# Shaping a nanobody against KaiB

The starting design is a 113-residue nanobody modelled against the bacterial circadian clock protein KaiB. All structures and binding effects here are computed, not measured.

Target sequence: MRVTMASPRAAGAEIWELRLYVADRSPNCLLALANLEDACEKYLAGRYQLEVVDLQKDPRRAADDQILAVPTLVRRLPEPVRKVVGDLSDTDRLLAGLQLRRIDGAT

Starting nanobody: DVQLQASGGGSVQAGGSLRLSCVASQNMWDLSSMGWYRQVPGSQRERVALIFDNMKMLAGSVEGRFTISRDNAKNSIYLQMNNLKPEDSAVYYCRAIEYGPYWGQGTQVTVSS

Co-folded model of the target and the binder:
């Protein structure tokens, strides 16, 4: 993905940097993308940037995050780097893998 | 900046058809995932359709009635909506998922009984 997005970050805000690695035209990769979008919009609205990396088009990118399976989601920021493998259909596992959770009593 | 413009909305009787278009203001190279979404006032937006390269997903409520397609030469994606129902009335938006928080303006679809 080139820098075709209009304003990718807000000043002073913590922006999560996420990559989703895909390699085939399987339903699992499309499902992972949809599930990721749902979670980002619910828990990270306005605070994330997502790159989709197609390893069929650019297989050398797998080395950037040591990707061994697809689909794989990588949180590059905030540190430390975290990975979640699979179609991301289990929301609790996705949130746990990214170290996201609802904070009870927070508004 | 890449801007996505949704158009083609309007009023139609139940059972009718509409075709929505989403055109990028610049080339859509490197945009691998695009979607159509809709929102009724007071509700959350819902994803209606998603296209990634040649793979497509439709929401269950529109499967069999709506079709998403992509024309890279015209920097466009389309939503063909057939057999429209009053519950399909909403503002429809298109978005590249990689844009994150930006929704742009939508196009109104109104389906009357």
């Amino acid at each position: 993905m080139r820098v075709t997005m209009a304003s990718p970050r807000a000043a002073g805000a913590e922006i999560w940097e996420l990559r989703l690695y895909v390699a085939d035209r399987s339903p699992n990769c499309l499902l992972a993308l949809a599930n990721l979008e749902d979670a980002c919009e619910k828990y990270l609205a306005g605070r994330y940037q997502l790159e989709v990396v197609d390893l069929q088009k650019d297989p050398r990118r797998a080395a950037d995050d040591q990707i061994l399976a697809v689909p794989t989601l990588v949180r590059r920021l905030p540190e430390p780097v975290r990975k979640v493998v699979g179609d991301l259909s289990d929301t609790d596992r996705l949130l746990a893998g990214l170290q996201l959770r609802r904070i009870d009593g927070a508004t | 900046d890449v801007q996505l413009q949704a158009s083609g909305g309007g009023s139609v009787q139940a059972g009718g058809s509409l075709r929505l278009s989403c055109v990028a203001s610049q080339n859509m190279w490197d945009l691998s995932s695009m979607g159509w979404y809709r929102q009724v006032p007071g509700s959350q937006r819902e994803r209606v359709a998603l296209i990634f390269d040649n793979m497509k997903m439709l929401a269950g409520s529109v499967e069999g009635r709506f079709t998403i397609s992509r024309d890279n030469a015209k920097n466009s994606i389309y939503l063909q909506m057939n057999n429209l129902k009053p519950e399909d009335s909403a503002v429809y938006y298109c978005r590249a998922i990689e844009y994150g928080p930006y929704w742009g303006q939508g196009t109104q679809v109104t389906v009357s009984s």

Numbering runs sequentially along each chain rather than by an antibody scheme. Residues belong to the nanobody unless marked as the target's.

The nanobody lies across a helix and neighbouring strands. In CDR2, L50 and M57 rest on the helix around target L30, while F52 covers target V22 and V52. Framework R47 and CDR3 R95 form salt bridges with the helix's acidic residues, target E37, D38 and E41.

Each variant is compared with the template, the best design so far, which stays in place unless a variant improves on it.

## 1. K56A and Y99F

What comes of trimming a CDR2 lysine and removing a CDR3 hydroxyl?

Result: The pair is predicted to be harmless, with no gain. Lysine and alanine alike only graze target L30. Y99 has no steady contact, and phenylalanine merely brushes target M5, so little seems to be at stake.

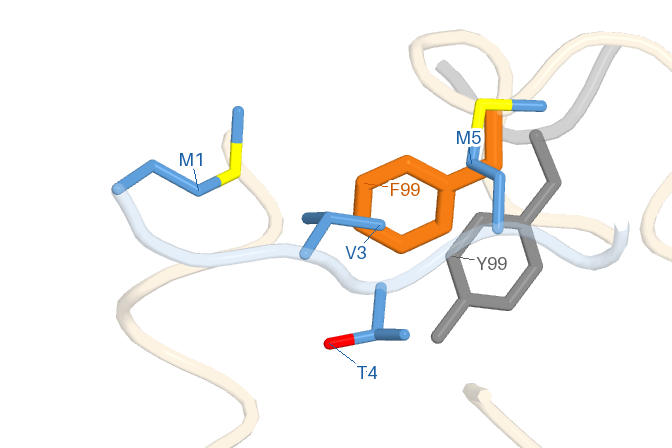
Y99F near target M1, V3, T4 and M5, with the old side chain gray, the new one orange and target residues blue. The close-ups each come from a single predicted structure, whose polar contacts are dashed; some don't hold up in repeat predictions, and the text doesn't count them.

## 2. I97S and Y99G

How does CDR3 fare with two smaller residues?

Result: This variant is predicted to be helpful and becomes the template. I97 packs against target L33 and E37, whereas serine hydrogen-bonds to that glutamate. G99 and its neighbour G100 gain backbone hydrogen bonds to target L50. Less bulk may let the loop settle against the strand, but neither mutation can take sole credit.

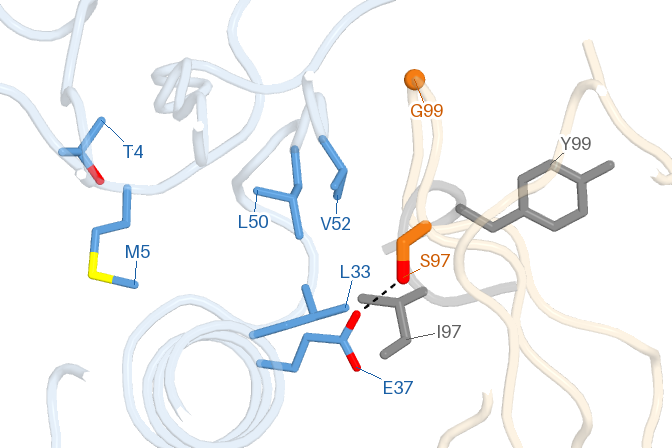
I97S and Y99G with target L33, E37, L50 and V52.

## 3. P101S

What if a CDR3 proline becomes serine?

Result: The prediction is very harmful. Proline packs against target Y48; serine instead hydrogen-bonds to target E41 and Y48. Meanwhile, Y37 loses its bond to target E37, and L50 leaves target L33. The rigid ring may hold the loop in a shape that supports those contacts.

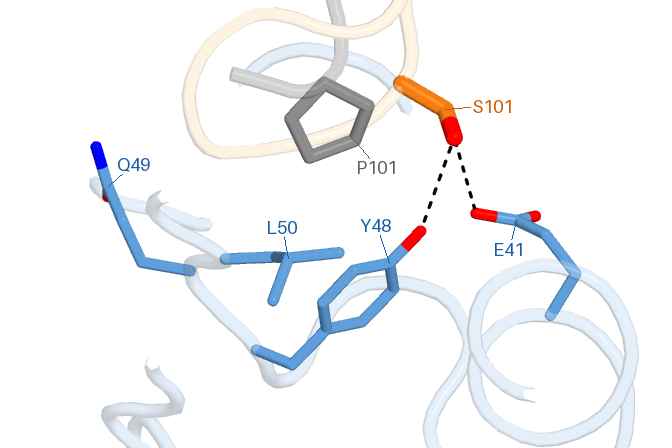
P101S with target E41, Y48, Q49 and L50.

## 4. F52R

How does arginine compare with phenylalanine in CDR2?

Result: F52R is predicted to be helpful and joins I97S and Y99G in the template. Packing on target V22 and V52 gives way to salt bridges with target D24 and D54. Reaching both aspartates apparently outweighs the lost packing and the nearby positive charge of target K57.

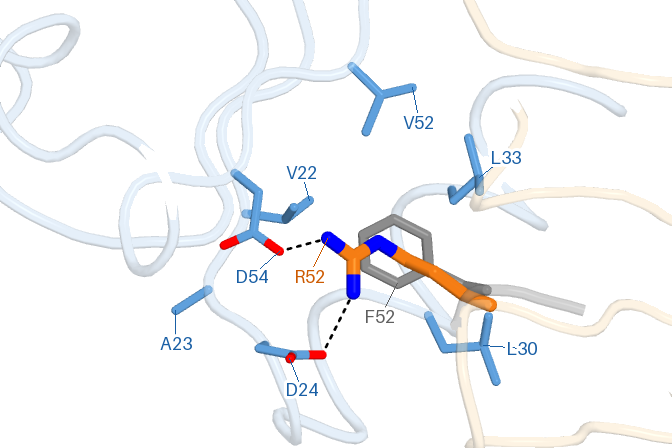
F52R with target V22, D24, V52 and D54.

## 5. P101S

What does this serine do with R52 present?

Result: Again, it is predicted to be very harmful. Serine trades proline's packing on target Y48 for a hydrogen bond to target E41. The same Y37 and L50 contacts disappear, strengthening the inference that proline organizes the loop.

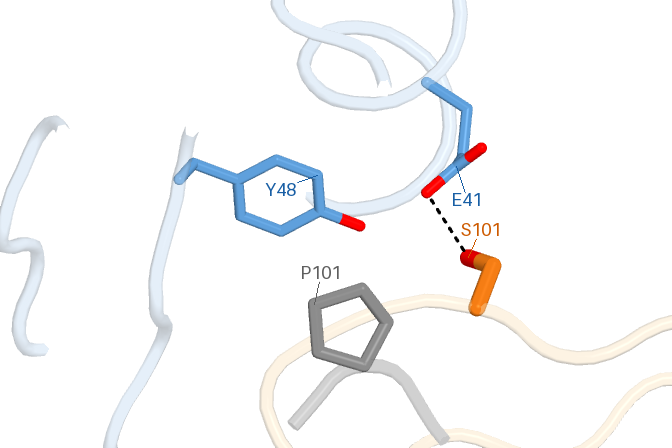
P101S beside target E41 and Y48.

## 6. M57L

Can leucine stand in for this CDR2 methionine?

Result: The swap is predicted to be harmless, though no better. Both side chains lie against target L30 and L31, suggesting that either supplies enough nonpolar surface.

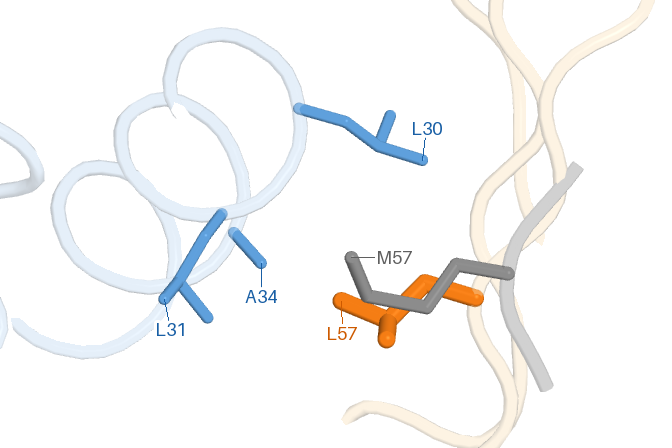
M57L with target L30, L31 and A34.

## 7. S32F and S97R

What happens when serines in CDR1 and CDR3 both grow?

Result: Together, the mutations are predicted to be harmful. Position 32 exchanges a hydrogen bond to target K57 for packing on target V22, C29, L33 and V52. Arginine replaces serine's hydrogen bond to target E37 with a salt bridge. However, the nanobody shifts and R52 loses target D54. Either larger side chain could be responsible.

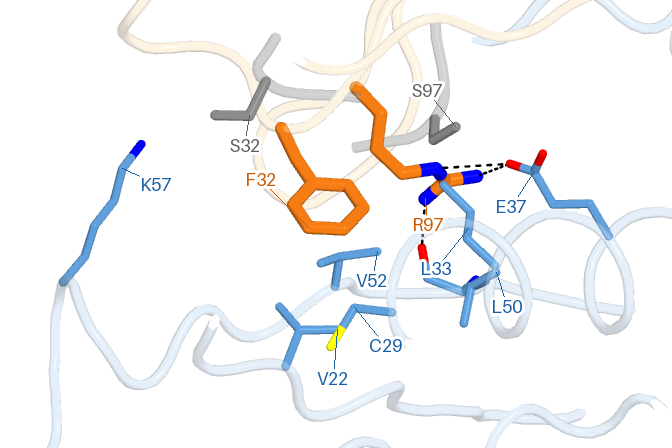
S32F and S97R with target V22, C29, L33, E37 and K57.

## 8. G100R

What does arginine do in place of this CDR3 glycine?

Result: Its predicted effect is neutral. Glycine's backbone bond to target L50 disappears, and arginine only skims target E37, E41 and Y48. The nanobody repositions, and new contacts, such as S32 against target V52, may offset the losses.

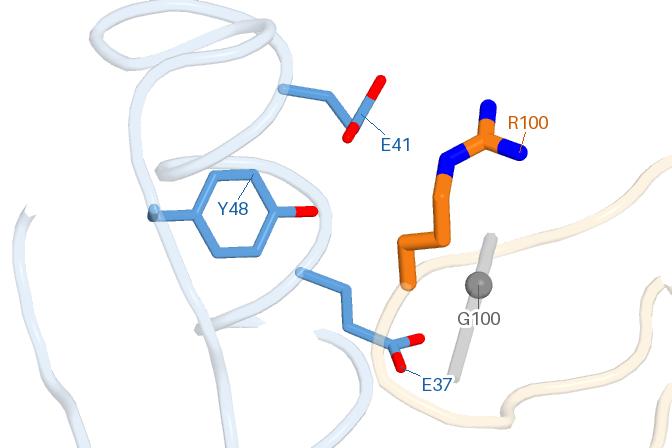
G100R near target E37, E41 and Y48, with the old binder laid onto the new pose.

## 9. P101K

How does lysine fare at position 101, near target E41?

Result: P101K is predicted to be very harmful. The template's proline rests on target Y48, but the variant has no reliable placement to inspect. As with serine, losing the ring is a plausible cause.

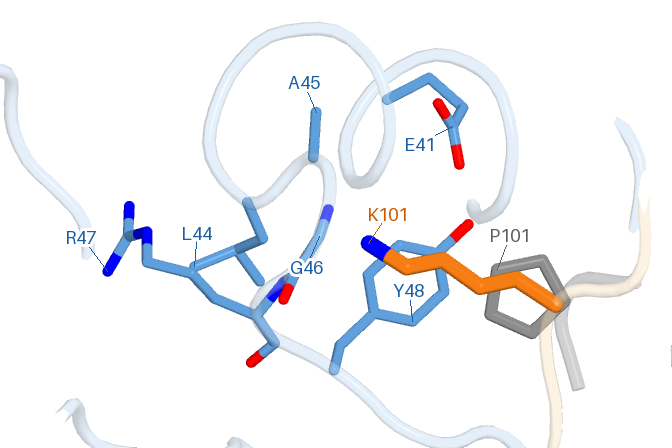
P101K near target E41 and Y48, with the variant laid onto the earlier design's pose.

## 10. S32W and E98F

What do aromatic rings in CDR1 and CDR3 bring?

Result: This combination is predicted to be very harmful. Tryptophan gives up serine's bond to target K57 and lies against target V22, L33 and D54. E98 packs on target V52, whereas phenylalanine hardly reaches target E37. The nanobody moves and loses several helix contacts, perhaps through crowding, though the two effects cannot be separated.

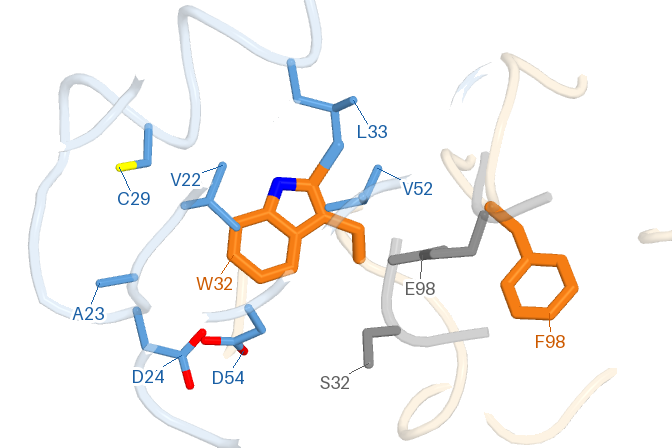
S32W and E98F with target V22, L33, V52 and D54.

## 11. S32I

What about isoleucine alone at position 32?

Result: The prediction is harmless, without improvement. Isoleucine packs against target K57 instead of hydrogen-bonding to it, so serine's bond appears dispensable.

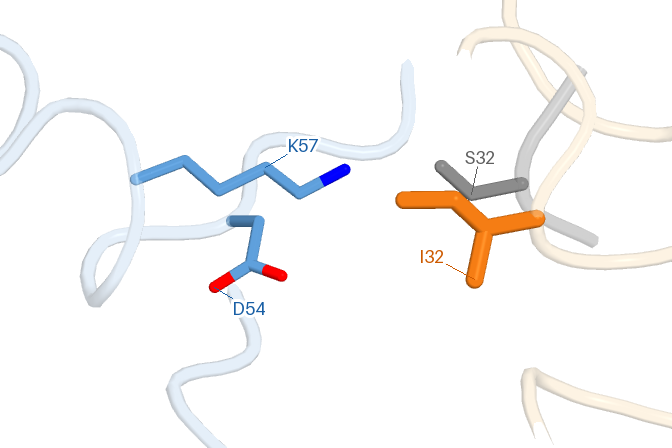
S32I beside target D54 and K57.

## 12. W29L

Does the CDR1 tryptophan matter?

Result: Replacing it is predicted to be harmless. Neither tryptophan nor leucine makes steady contact with the target, which fits the lack of change.

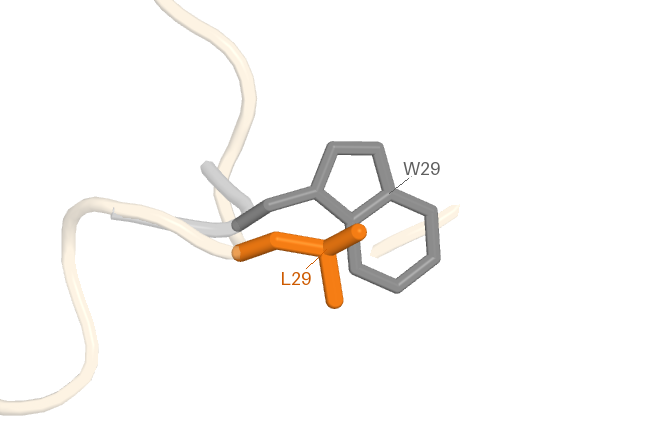
W29L, with no target residue close enough to be drawn.

## 13. D53P and G100S

What follows from a proline in CDR2 and a serine in CDR3?

Result: A harmful effect is predicted. Proline makes no steady contact, removing aspartate's closeness to the like charges of target D24 and D54 but also its salt bridge to target K57. Serine loses glycine's backbone bond to target L50. Because position 100 tolerates arginine, suspicion leans toward D53P, which is not tested alone.

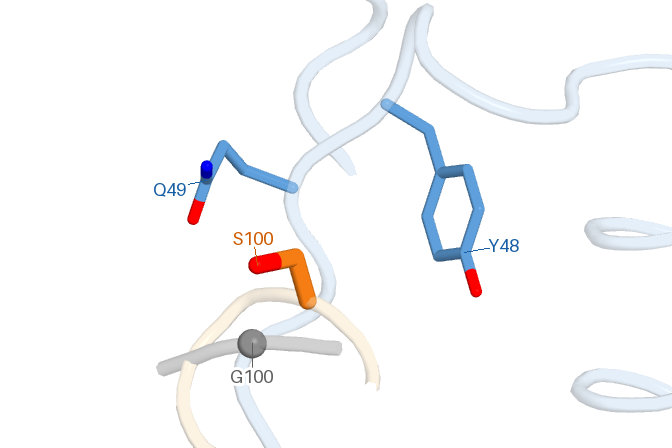
G100S near target Y48 and Q49.

## 14. L50F

How does a larger CDR2 side chain sit on the helix?

Result: Phenylalanine is predicted to be very harmful. Leucine covers target L30, L33 and A34, while the ring keeps only the first two. Y37 also loses its bond to target E37. This patch seems to select for shape as well as hydrophobicity.

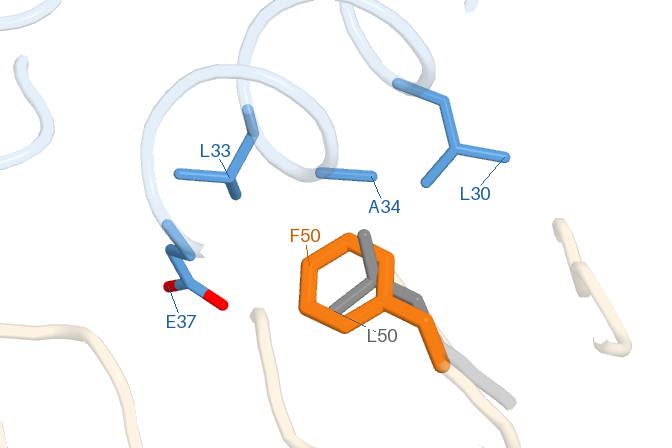
L50F with target L30, L33, A34 and E37.

## 15. S33D

What does a negative charge do at this CDR1 position?

Result: S33D is predicted to be very harmful. Serine lightly touches target L33 and V52, and with aspartate no dependable binding arrangement emerges. Burying a charge beside these nonpolar residues could be costly.

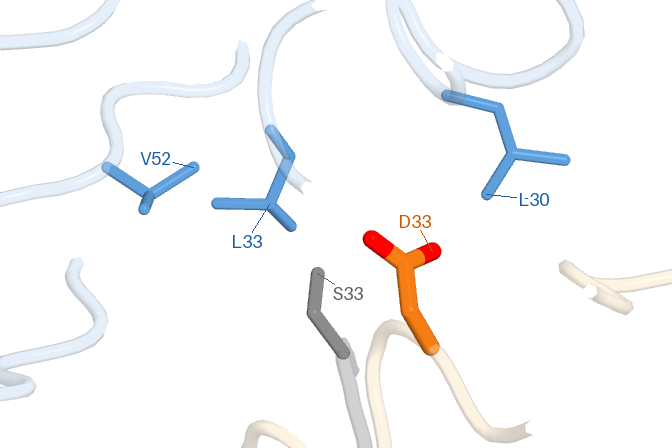
S33D with target L30, L33 and V52.

## 16. M55S

Can a small polar residue replace this CDR2 methionine?

Result: The exchange is predicted to be harmless, with no advantage. Methionine lies along target R25, S26 and L30. Serine instead hydrogen-bonds to the backbone of target R25, which may compensate for the lost packing.

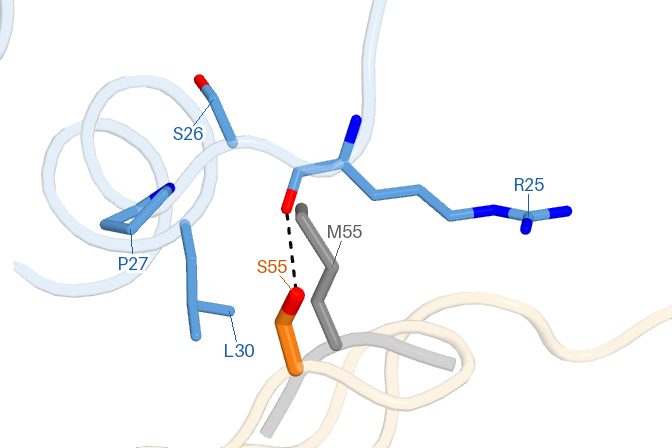
M55S with target R25, S26, P27 and L30.

## 17. S97L

What if position 97 becomes hydrophobic again?

Result: The predicted effect is very harmful. Leucine packs against target L33 and E37, as the original isoleucine does, but cannot make serine's hydrogen bond to the glutamate. With the isoleucine and arginine designs, this suggests a preference for a small polar side chain.

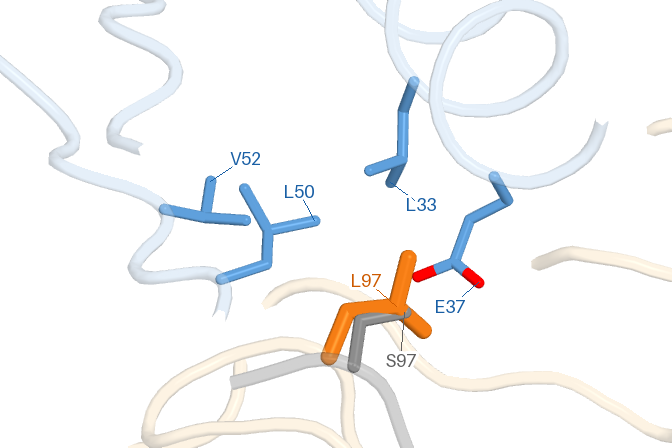
S97L with target L33, E37, L50 and V52.

## 18. R95E

What does reversing this CDR3 charge do?

Result: The reversal is predicted to be very harmful. Arginine forms salt bridges with target E37 and E41 and a hydrogen bond to target Y48. The glutamate variant cannot be placed with confidence, plausibly because attraction turns into repulsion.

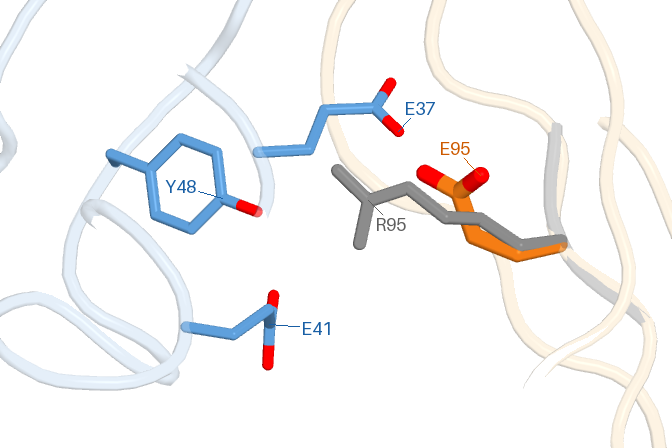
R95E near target E37, E41 and Y48, with the variant laid onto the earlier design's pose.

## 19. R52F and G100R

What if arginine leaves CDR2 and appears in CDR3?

Result: These mutations are predicted to be very harmful. Phenylalanine packs on target L33 in place of the salt bridges to target D24 and D54. R100 loses glycine's backbone bond and only brushes target Y48, and the nanobody shifts. Since G100R alone is neutral, losing R52 is the likelier cause.

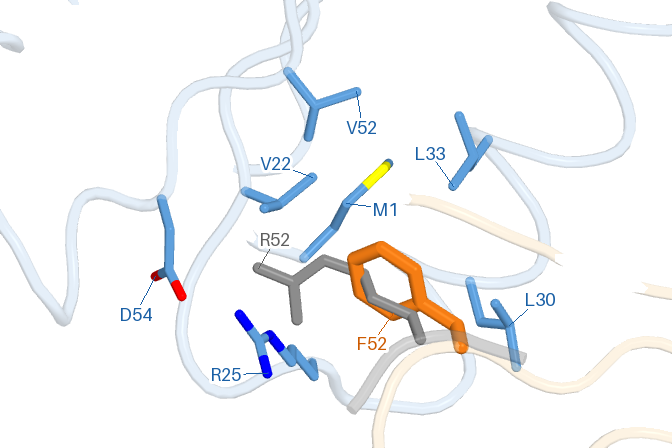
R52F with target V22, L33, V52 and D54.

## The final design

The best design carries F52R, I97S and Y99G. It is predicted to bind far better than the start, with moderate confidence in the modelled interface.

Final nanobody: DVQLQASGGGSVQAGGSLRLSCVASQNMWDLSSMGWYRQVPGSQRERVALIRDNMKMLAGSVEGRFTISRDNAKNSIYLQMNNLKPEDSAVYYCRASEGGPYWGQGTQVTVSS

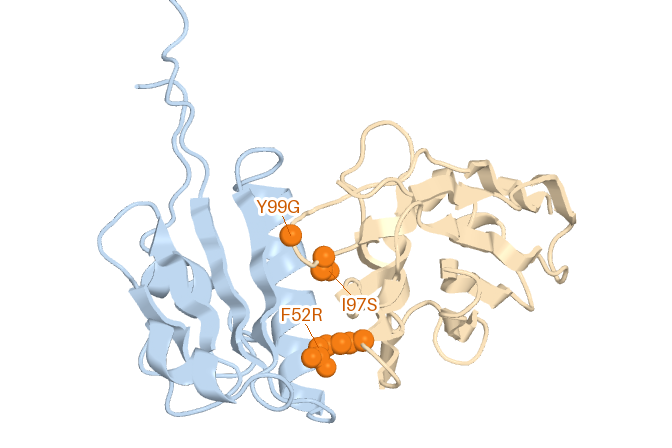
The final complex, with the target pale blue, the binder pale orange and side chains that differ from the start as orange spheres.

## What KaiB wants from a binder

The predictions favor positive charges at two acidic sites: R95 facing target E37 and E41, and R52 facing target D24 and D54. Between them, the nonpolar patch of target L30, L33 and A34 suits leucine at position 50, supported by methionine or leucine at 57.

In CDR3, they favor a small hydrogen-bonding residue at 97 and proline at 101 against target Y48. Glycine at 99 pairs its backbone with target L50, although its benefit is seen only alongside S97. Positions 29, 55 and 100 each tolerate a substitution, as does 32 with isoleucine.

The predictions disfavor acidic residues at 33 and 95, phenylalanine at 50, leucine at 97, and loss of P101 or R52. Aromatics at 32 and proline at 53 are suspect, but appear only in paired mutations.